# Mutating an antibody Fv against the UPF0102 protein AUK12_02050

The target was AUK12_02050, a bacterial protein of the UPF0102 family. The binding site combined the end of a strand, the loop after it and a neighboring helical surface.

Target sequence: MDSTGSFGEKEAEKYLTKIGYSILYRNFRSRFGEIDIIAKNGGQVVFVEVKTRTQEMFGTPLEAITPQKIRKIIKTAQYYILRNNISDYRFDAIEVQLGAREILINHIKNITF

Starting Fv: VH: EVQLVESGGGLVQPGGSLRLSCAASGFTFSSYKMHWVRQAPGKGLEWVAYINPSDGYTYYADSVKGRFTISADTSKNTAYLQMNSLRAEDTAVYYCARGGRDDDGLTAGFEYWGQGTLVTVSS VL: DIQMTQSPSSLSASVGDRVTITCRASQSVLELLAWYQQKPGKAPKLLIYSASSLLSGVPSRFSGSRSGTDFTLTISSLQPEDFATYYCQQDFDHYLTFGQGTKVEIK

A model of the two together, with the target as the first chain:
């Protein structure tokens, strides 16, 4: 049921809720792709991409999101924005590091593509 | 070289079932969404369903939801449309068409279509 | 569902005429609209993809344009082989929809 990526997304959701965000959607799909988390911080909609790292990946840099992935994220966000008449939004990334004894969250706000 | 060949059409009574096949060749089948589009005699085009073979997700027109099931067998490069509880209004030529590429499906338009298979549901 | 309203439903024209067919989406579909030509007994043939991009091998007399949710297919000088039915189709939503079609007939 839970893959490493799915568990990382659940941890990102817990973190966002803990810091006061409301979760609107998980794994929101369009015909272009999907967005891992759509949340709301006050009046602003936040589209969140989650990257999960395990201990086996320590010592390697977090890879950048590919241009194709970025285009899919942007188009999927546009689909949500148009359907819901959203005017105030941003994109965030969350890195979830799954260690043997702890989980570390790196939240990068307001990323630009 | 890209080819789509539909088969399985025919005459069927209302309430019956029929399974259509779309055999694909000339491209990496698992990389593309596959669509069914139908056209009733003398009428316009109506989209029916698509499947993304890479993740198995499916989408259906309201007119067929619950009665039709789209599927794909990547080992055979074939998409299927299982049609159950057929009605007279399902009478149409059924086309398969290759949709957008899963990793680069940002364009609109189906360049490749089969020649269609006729399904007749007699009342 | 996103409704595609195509107009006119039919038209009569002479060889050499400039023909314009319009398609209006009920909501934004971005540029994700295609135009097809269909002749009796044949599968649809893609002419224009992504609103304005001409498919390789399609004559340059065909063009597409977009203004917001309004899309236009233009045939600059109608030829005998262009008498057919034309369809627009949005591919923005999971649930794809076609316009009702425009039959172009010889005058």
């Amino acid at each position: 049921m839970d893959s490493t990526g799915s568990f990382g997304e659940k941890e990102a959701e817990k973190y966002l809720t803990k810091i006061g965000y409301s979760i609107l959607y998980r794994n929101f799909r369009s015909r272009f792709g999907e967005i891992d988390i759509i949340a709301k911080n006050g009046g602003q909609v936040v589209f969140v991409e989650v990257k999960t790292r395990t201990q086996e990946m320590f010592g390697t840099p977090l890879e950048a999101i590919t241009p194709q992935k970025i285009r899919k994220i942007i188009k999927t966000a546009q689909y949500y924005i148009l359907r819901n008449n959203i005017s105030d939004y941003r994109f965030d990334a969350i890195e979830v590091q799954l260690g043997a004894r702890e989980i570390l969250i790196n939240h990068i706000k307001n990323i630009t593509f | 070289e890209v080819q789509l060949v539909e088969s399985g059409g025919g005459l069927v009574q209302p309430g019956g079932s029929l399974r259509l096949s779309c055999a694909a060749s000339g491209f990496t089948f698992s990389s593309y969404k596959m669509h069914w589009v139908r056209q009733a005699p003398g009428k316009g085009l109506e989209w029916v369903a698509y499947i993304n073979p890479s993740d198995g997700y499916t989408y259906y027109a309201d007119s067929v939801k619950g009665r039709f099931t789209i599927s794909a067998d990547t080992s055979k490069n074939t998409a299927y449309l299982q049609m159950n509880s057929l009605r007279a209004e399902d009478t149409a030529v059924y086309y398969c068409a290759r949709g957008g590429r899963d990793d680069d499906g940002l364009t609109a338009g189906f360049e490749y279509w089969g020649q269609g298979t006729l399904v007749t549901v007699s009342s | 569902d996103i409704q595609m309203t195509q107009s006119p439903s039919s038209l009569s024209a002479s060889v050499g005429d400039r023909v314009t067919i319009t398609c209006r989406a009920s909501q934004s579909v971005l540029e994700l609209l295609a135009w097809y030509q269909q002749k009796p007994g044949k599968a649809p043939k893609l002419l224009i993809y992504s609103a304005s991009s001409l498919l390789s091998g399609v004559p340059s007399r065909f063009s597409g344009s977009r203004s917001g949710t309004d899309f236009t297919l233009t045939i600059s000088s109608l030829q005998p082989e262009d008498f057919a039915t034309y369809y627009c189709q949005q591919d923005f939503d999971h649930y794809l929809t076609f316009g009702q079609g425009t039959k172009v007939e010889i005058k």

Numbering runs sequentially along each chain and follows no antibody scheme. On the target, the strand supplied Arg29 and Ser30, the loop Arg31 and Phe32, and the helical surface Gln68, Arg71, Lys72, Lys75, Gln78, Tyr79, Leu82 and Arg83.

Nothing was tested at the bench; all structures and binding effects were computed. A script chose the mutations and applied them to the parent sequence, meaning the best design at that point.

## Light D93A

Light Asp93, in CDR-L3, lay against target Tyr79 and hydrogen-bonded to it. Compared with the parent sequence, D93A produced looser predicted binding.

The variant could not be placed reliably on the target, so its contacts were unknown. Alanine has no carboxylate, and losing that polar group beside Tyr79 was a plausible cause.

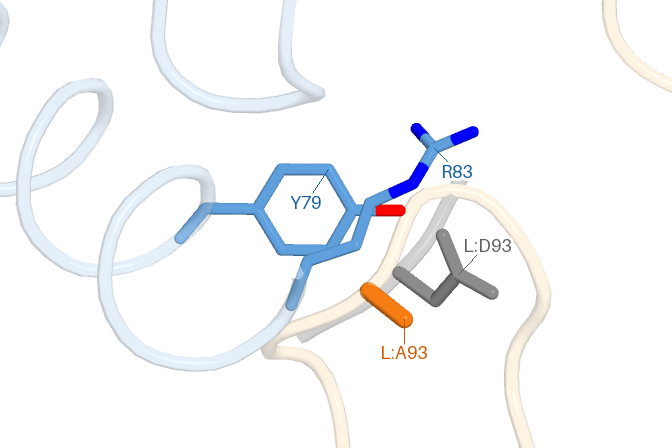
Light D93A, with the old side chain in gray, the new one in orange, and target Tyr79 and Arg83 in blue. Here and below, any dashes link polar atoms that lie close in one sampled model; a bond that most other predictions lack is treated as absent in the text.

## Heavy Y57S and T107A with light D93S

Heavy Tyr57 in CDR-H2 rested on target Arg29, heavy Thr107 in CDR-H3 made a backbone hydrogen bond to target Arg31, and light Asp93 bonded to target Tyr79. For Y57S, T107A and D93S together, the predicted outcome was a loss of affinity.

No dependable pose emerged. Each side chain became smaller, which may have thinned the interface, but the individual effects could not be separated.

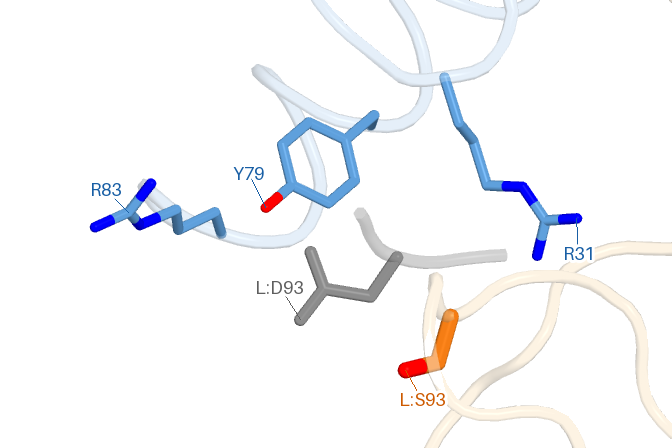
Light D93S beside target Arg31, Tyr79 and Arg83.

## Light L32Y

Light Leu32, in CDR-L1, sat against target Phe32. In the L32Y variant, the modelled association was about as strong as in the parent sequence, which was kept.

Tyrosine preserved the Phe32 contact and added a hydrogen bond to target Lys75. That bond brought no evident gain, perhaps because it only replaced bonds to water.

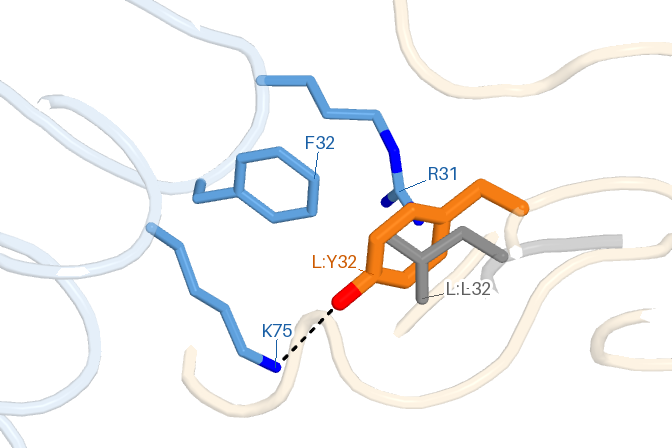
Light L32Y with target Arg31, Phe32 and Lys75.

## Light F92I

Light Phe92, in CDR-L3, nestled among target Phe32, Tyr79 and Leu82, bridging loop and helix. Once the binder acquired F92I, the complex was expected to be less stable.

The new contacts were uncertain. Isoleucine is also hydrophobic, so the result suggested that the reach and flat shape of the ring mattered.

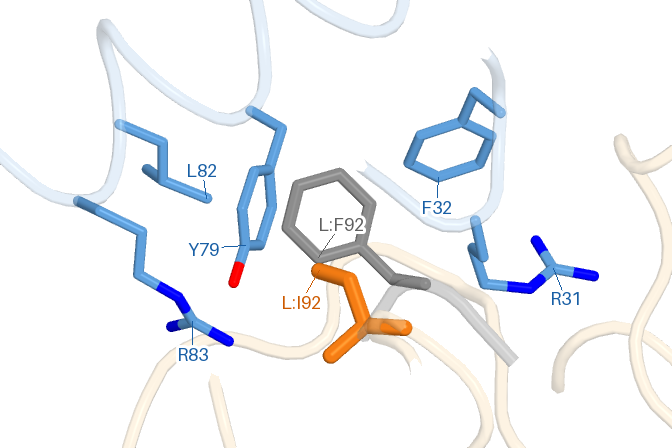
Light F92I among target Arg31, Phe32, Tyr79, Leu82 and Arg83.

## Heavy D55E with light E31L

Heavy Asp55 in CDR-H2 formed a salt bridge with target Arg29, as did light Glu31 in CDR-L1 with target Lys75. For the variant carrying D55E and E31L, predicted binding deteriorated.

There was no trustworthy geometry to inspect. Leucine cannot form a salt bridge, and glutamate holds its charge one carbon farther out than aspartate, so either mutation could have upset a charge pair.

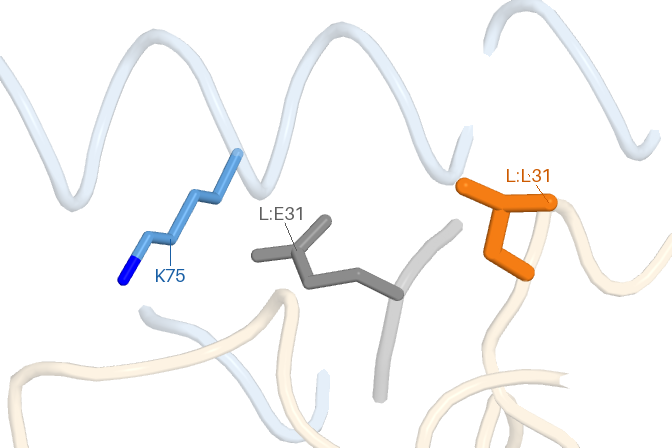
Light E31L next to target Lys75.

## Light F92E

F92E put a carboxylate where the ring of light Phe92 had met target Phe32, Tyr79 and Leu82. With the binder modified this way, its computed affinity fell.

The variant's placement was unresolved. Besides the loss of the ring, burying a charge against this largely nonpolar patch would probably have been costly.

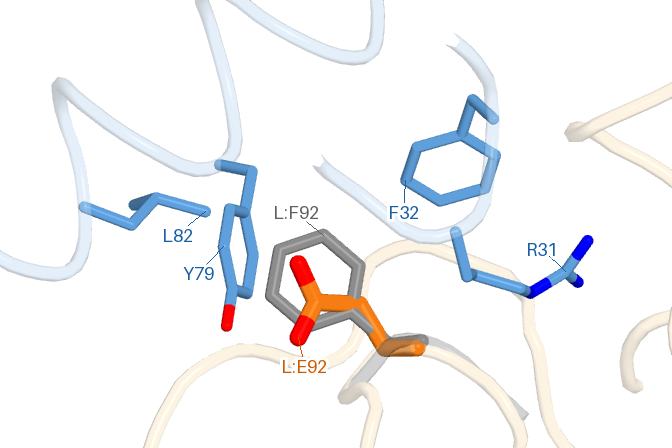
Light F92E laid onto the parent's pose, with target Arg31, Phe32, Tyr79 and Leu82.

## Light F92Q

F92Q offered the same target patch a neutral amide in place of light Phe92. Relative to the parent sequence, it gave looser binding in the prediction.

Again no reliable pose was found. Since glutamine is uncharged, charge alone was unlikely to explain the glutamate result, and the missing ring was the common factor.

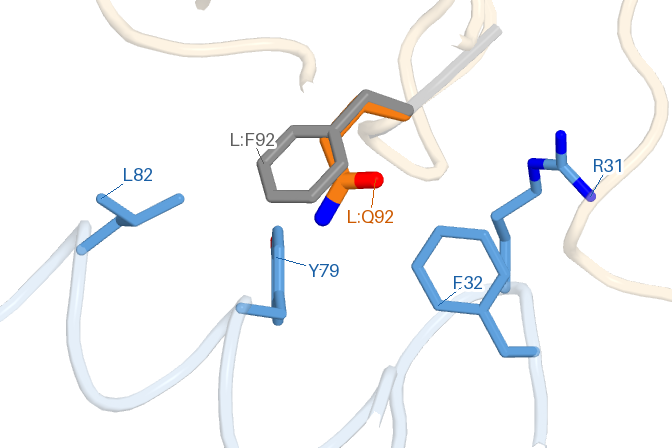
Light F92Q overlaid on the parent's pose, near target Arg31, Phe32, Tyr79 and Leu82.

## Heavy D102L, D103Y and G105R

In CDR-H3, heavy Asp102 and Gly105 made backbone hydrogen bonds to target Lys72 and Arg31, respectively, while heavy Asp103 only grazed target Gln68 and Lys72. The predicted result of combining D102L, D103Y and G105R was lower affinity.

The contacts could not be established. Removing two acids and adding an arginine may have been unfavorable opposite so basic a surface, and replacing glycine could also have reshaped the loop.

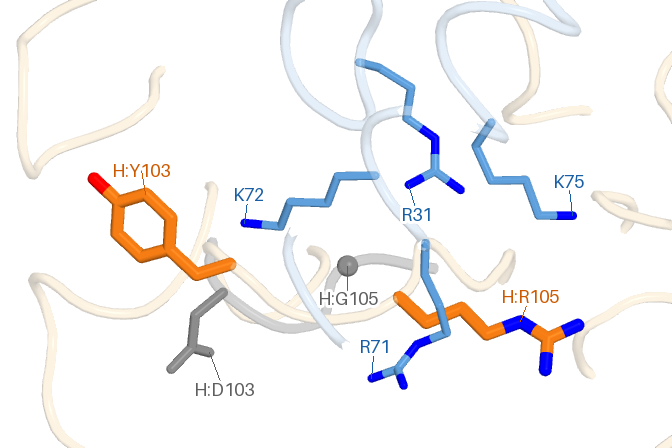
Heavy D103Y and G105R laid onto the parent's pose, with target Arg31, Arg71, Lys72 and Lys75.

## Heavy Y57R with light D93E

Y57R replaced the heavy-chain ring lying on target Arg29, and D93E lengthened the light-chain acid bonded to target Tyr79. In this variant, the computed hold on the target was weaker than in the parent sequence.

Its pose remained doubtful. The new arginine might have repelled Arg29, or the longer acid might have fitted poorly beside Tyr79.

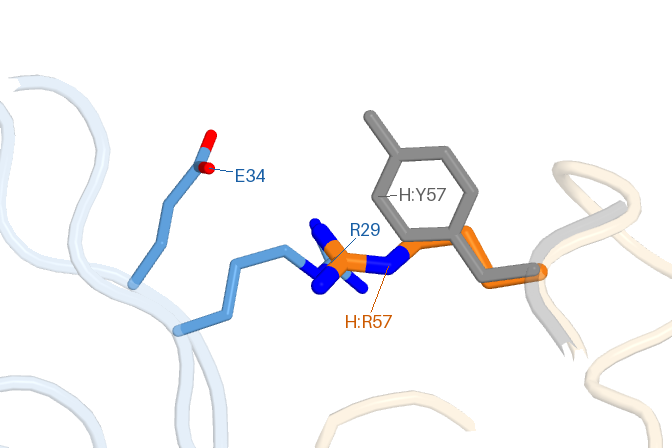
Heavy Y57R superimposed on the parent's pose, with target Arg29 and Glu34.

## Light S53T, D93E and H94L

Light Ser53 in CDR-L2 had no lasting target contact, and light Asp93 bonded to target Tyr79. Light His94 lay along target Arg29, Ser30 and Arg31, hydrogen-bonding to the Arg29 backbone. With S53T, D93E and H94L, binding was predicted to worsen.

No clear arrangement was obtained. D93E had now appeared in two weaker variants, but never alone, so it could not be assigned the blame.

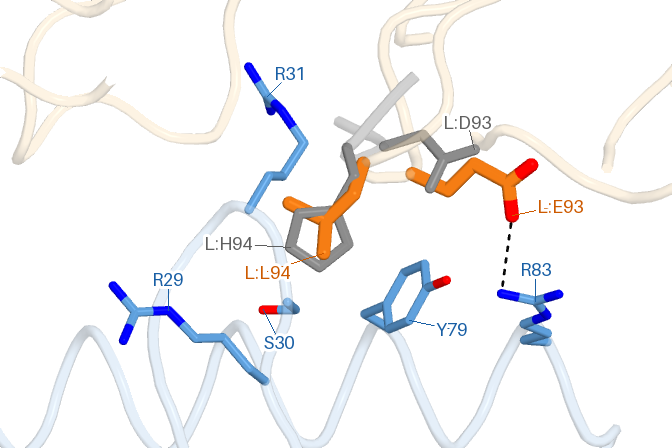
Light H94L and D93E with target Arg29, Ser30, Arg31, Tyr79 and Arg83.

## Heavy Y57S

This variant isolated Y57S, removing the heavy-chain ring that rested on target Arg29. With that mutation alone, the complex was expected to lose stability.

The serine's contacts could not be read with confidence. Aromatic rings pack well against arginine, and serine was probably too small to provide a similar surface.

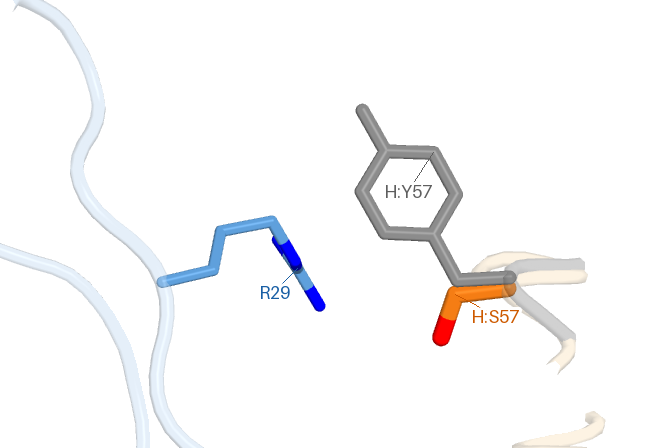
Heavy Y57S laid onto the parent's pose beside target Arg29.

## Light H94M

Light His94, in CDR-L3, touched target Arg29, Ser30 and Arg31 and bonded to the Arg29 backbone. When the binder was modified through H94M, its predicted affinity held roughly steady, and the parent sequence stayed.

Methionine lay against Ser30 and Arg31 but gave up the Arg29 contacts. The hydrogen bond therefore seemed dispensable, at least when the replacement could still pack there.

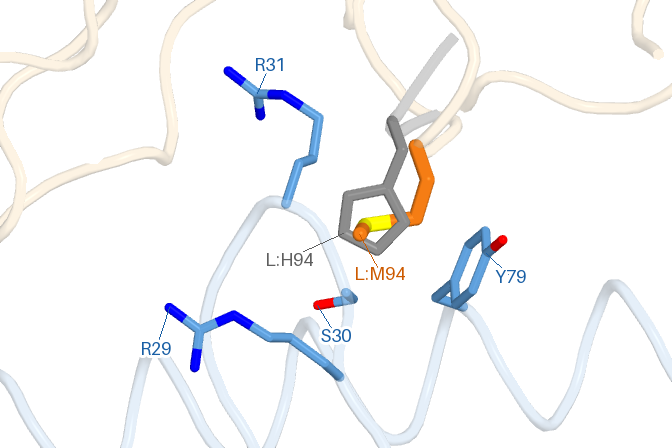
Light H94M with target Arg29, Ser30, Arg31 and Tyr79.

## Heavy K33Q

Heavy Lys33, in CDR-H1, made only glancing contact with target Arg31. Compared with the parent sequence, K33Q produced tighter predicted binding and was carried forward.

Glutamine hydrogen-bonded to both the backbone and the side chain of Arg31. The likely benefit was trading a like charge for a neutral bonding partner. The surroundings shifted too: heavy Tyr50 and light Leu96 now packed against Arg31, while that arginine lost its backbone hydrogen bonds from heavy Gly105 and Thr107 and its packing with light Asp91.

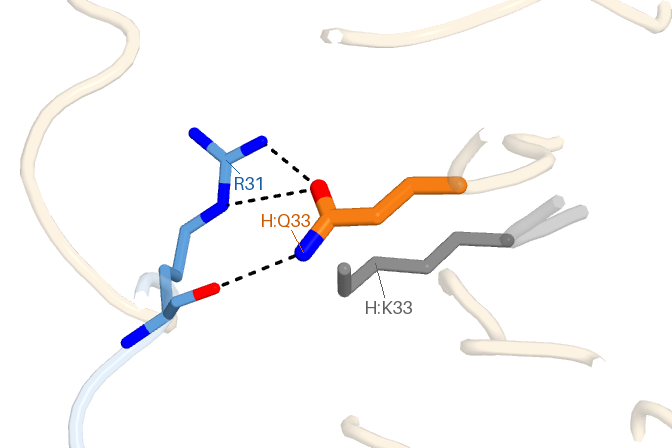
Heavy K33Q next to target Arg31.

## Light F92V

On the new parent, F92V shortened light Phe92, the residue spanning target Phe32, Tyr79 and Leu82. The predicted outcome was a large loss of affinity.

No credible pose was available, but valine was probably too short to bridge loop and helix. This agreed with the other replacements here, all of which lacked the ring.

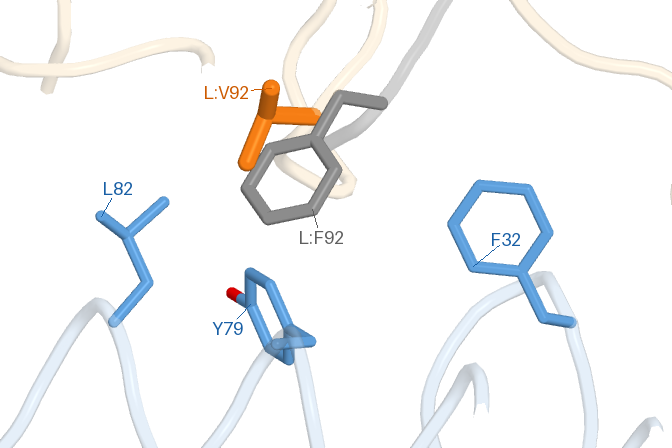
Light F92V facing target Phe32, Tyr79 and Leu82.

## Light L32Y and Y95E

Light Leu32 touched target Phe32, whereas light Tyr95 in CDR-L3 had no persistent target contact. With L32Y and Y95E, the modelled association was stronger than in the parent sequence, and both were kept alongside heavy K33Q.

Light Tyr32 packed against target Phe32 and Lys75, while heavy Leu106 lost its contact with Lys75. Light Glu95 found no steady partner, so the contacts did not fully explain the gain. L32Y alone had been neutral on the earlier parent. The added negative charge may have suited the basic site, or tyrosine may have fitted better after K33Q.

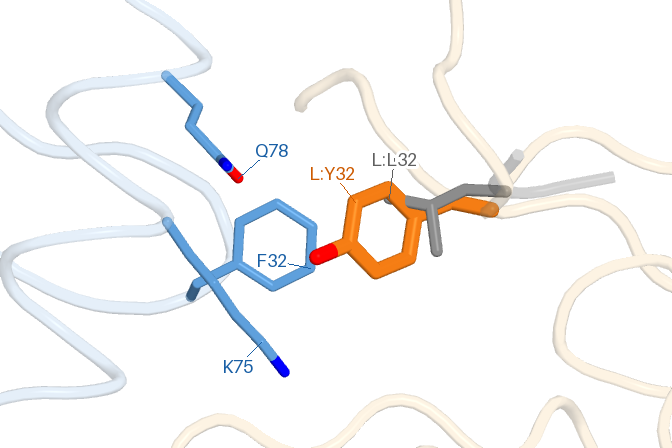
Light L32Y with target Phe32, Lys75 and Gln78.

## Heavy G99D, D104E and A108G

In CDR-H3, heavy Asp104 leaned on target Gln68, while heavy Gly99 and Ala108 had no consistent target contact. Once the binder acquired G99D, D104E and A108G, the complex was predicted to be more stable, and all three were retained.

Heavy Asp99 formed a salt bridge with target Arg31, heavy Glu104 made a backbone hydrogen bond to target Arg71, and heavy Gly108 remained without a regular partner. The new charge pair was an attractive explanation, and glycine might have let the loop adjust, but no variant separated these effects.

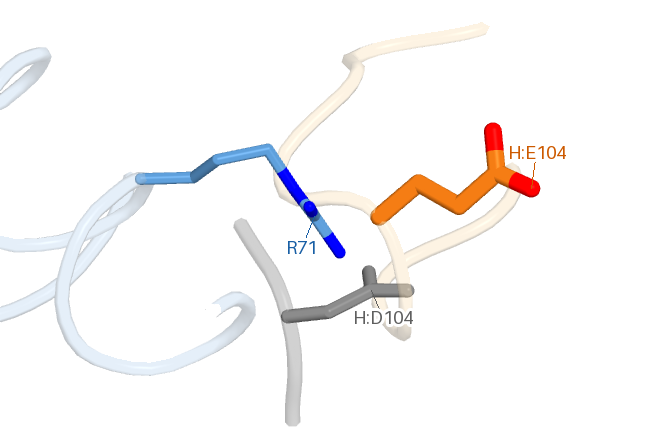
Heavy D104E beside target Arg71, with the old binder laid onto the new pose.

## The resulting design

The best design combined heavy K33Q, G99D, D104E and A108G with light L32Y and Y95E. Its predicted binding was far better than that of the starting Fv, although the interface was modelled with only moderate confidence.

Final Fv: VH: EVQLVESGGGLVQPGGSLRLSCAASGFTFSSYQMHWVRQAPGKGLEWVAYINPSDGYTYYADSVKGRFTISADTSKNTAYLQMNSLRAEDTAVYYCARDGRDDEGLTGGFEYWGQGTLVTVSS VL: DIQMTQSPSSLSASVGDRVTITCRASQSVLEYLAWYQQKPGKAPKLLIYSASSLLSGVPSRFSGSRSGTDFTLTISSLQPEDFATYYCQQDFDHELTFGQGTKVEIK

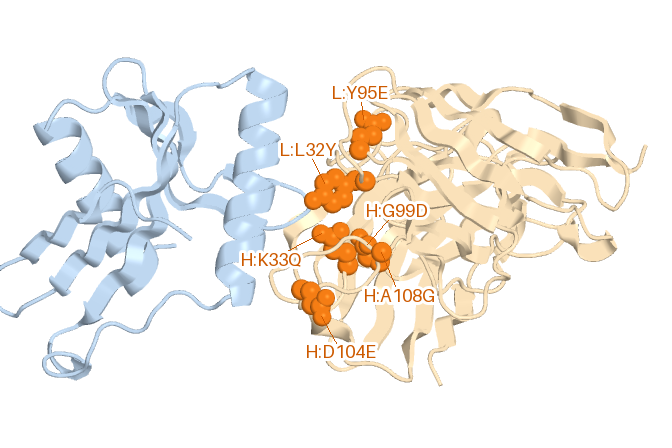
The whole final complex, with the target in pale blue, the binder in pale orange and the side chains that differ from the start as orange spheres.

## What the predictions favored

Around target Arg31, the predictions favored neutral hydrogen-bonding groups and acids, with glutamine preferred to lysine at heavy position 33. In the final model, heavy Gln33 and Thr107 and the backbone of light Asp91 hydrogen-bonded to this arginine, heavy Asp99 paired with its charge, and heavy Tyr50 and light Leu96 packed against it.

The patch of target Phe32, Tyr79 and Leu82 favored phenylalanine at light position 92 over every replacement tried, though no other aromatic was tested. Light Tyr32, Ser28 and Leu30 covered its edges. Aspartate suited light position 93, where it ended up bonded to target Tyr79 and paired with target Arg83, while light position 94 accepted histidine or methionine.

Target Arg29 was served by the ring of heavy Tyr57 and the acid of heavy Asp55. Along the helix, heavy Asp102 paired with target Lys72, and the CDR-H3 backbone bonded to target Arg71 and Lys75.

The predictions argued against aliphatic or polar replacements for light Phe92, and against trimming heavy Tyr57 or light Asp93. More tentatively, since the evidence came from combined mutations, they also disfavored adding arginines or removing other acids opposite this basic site.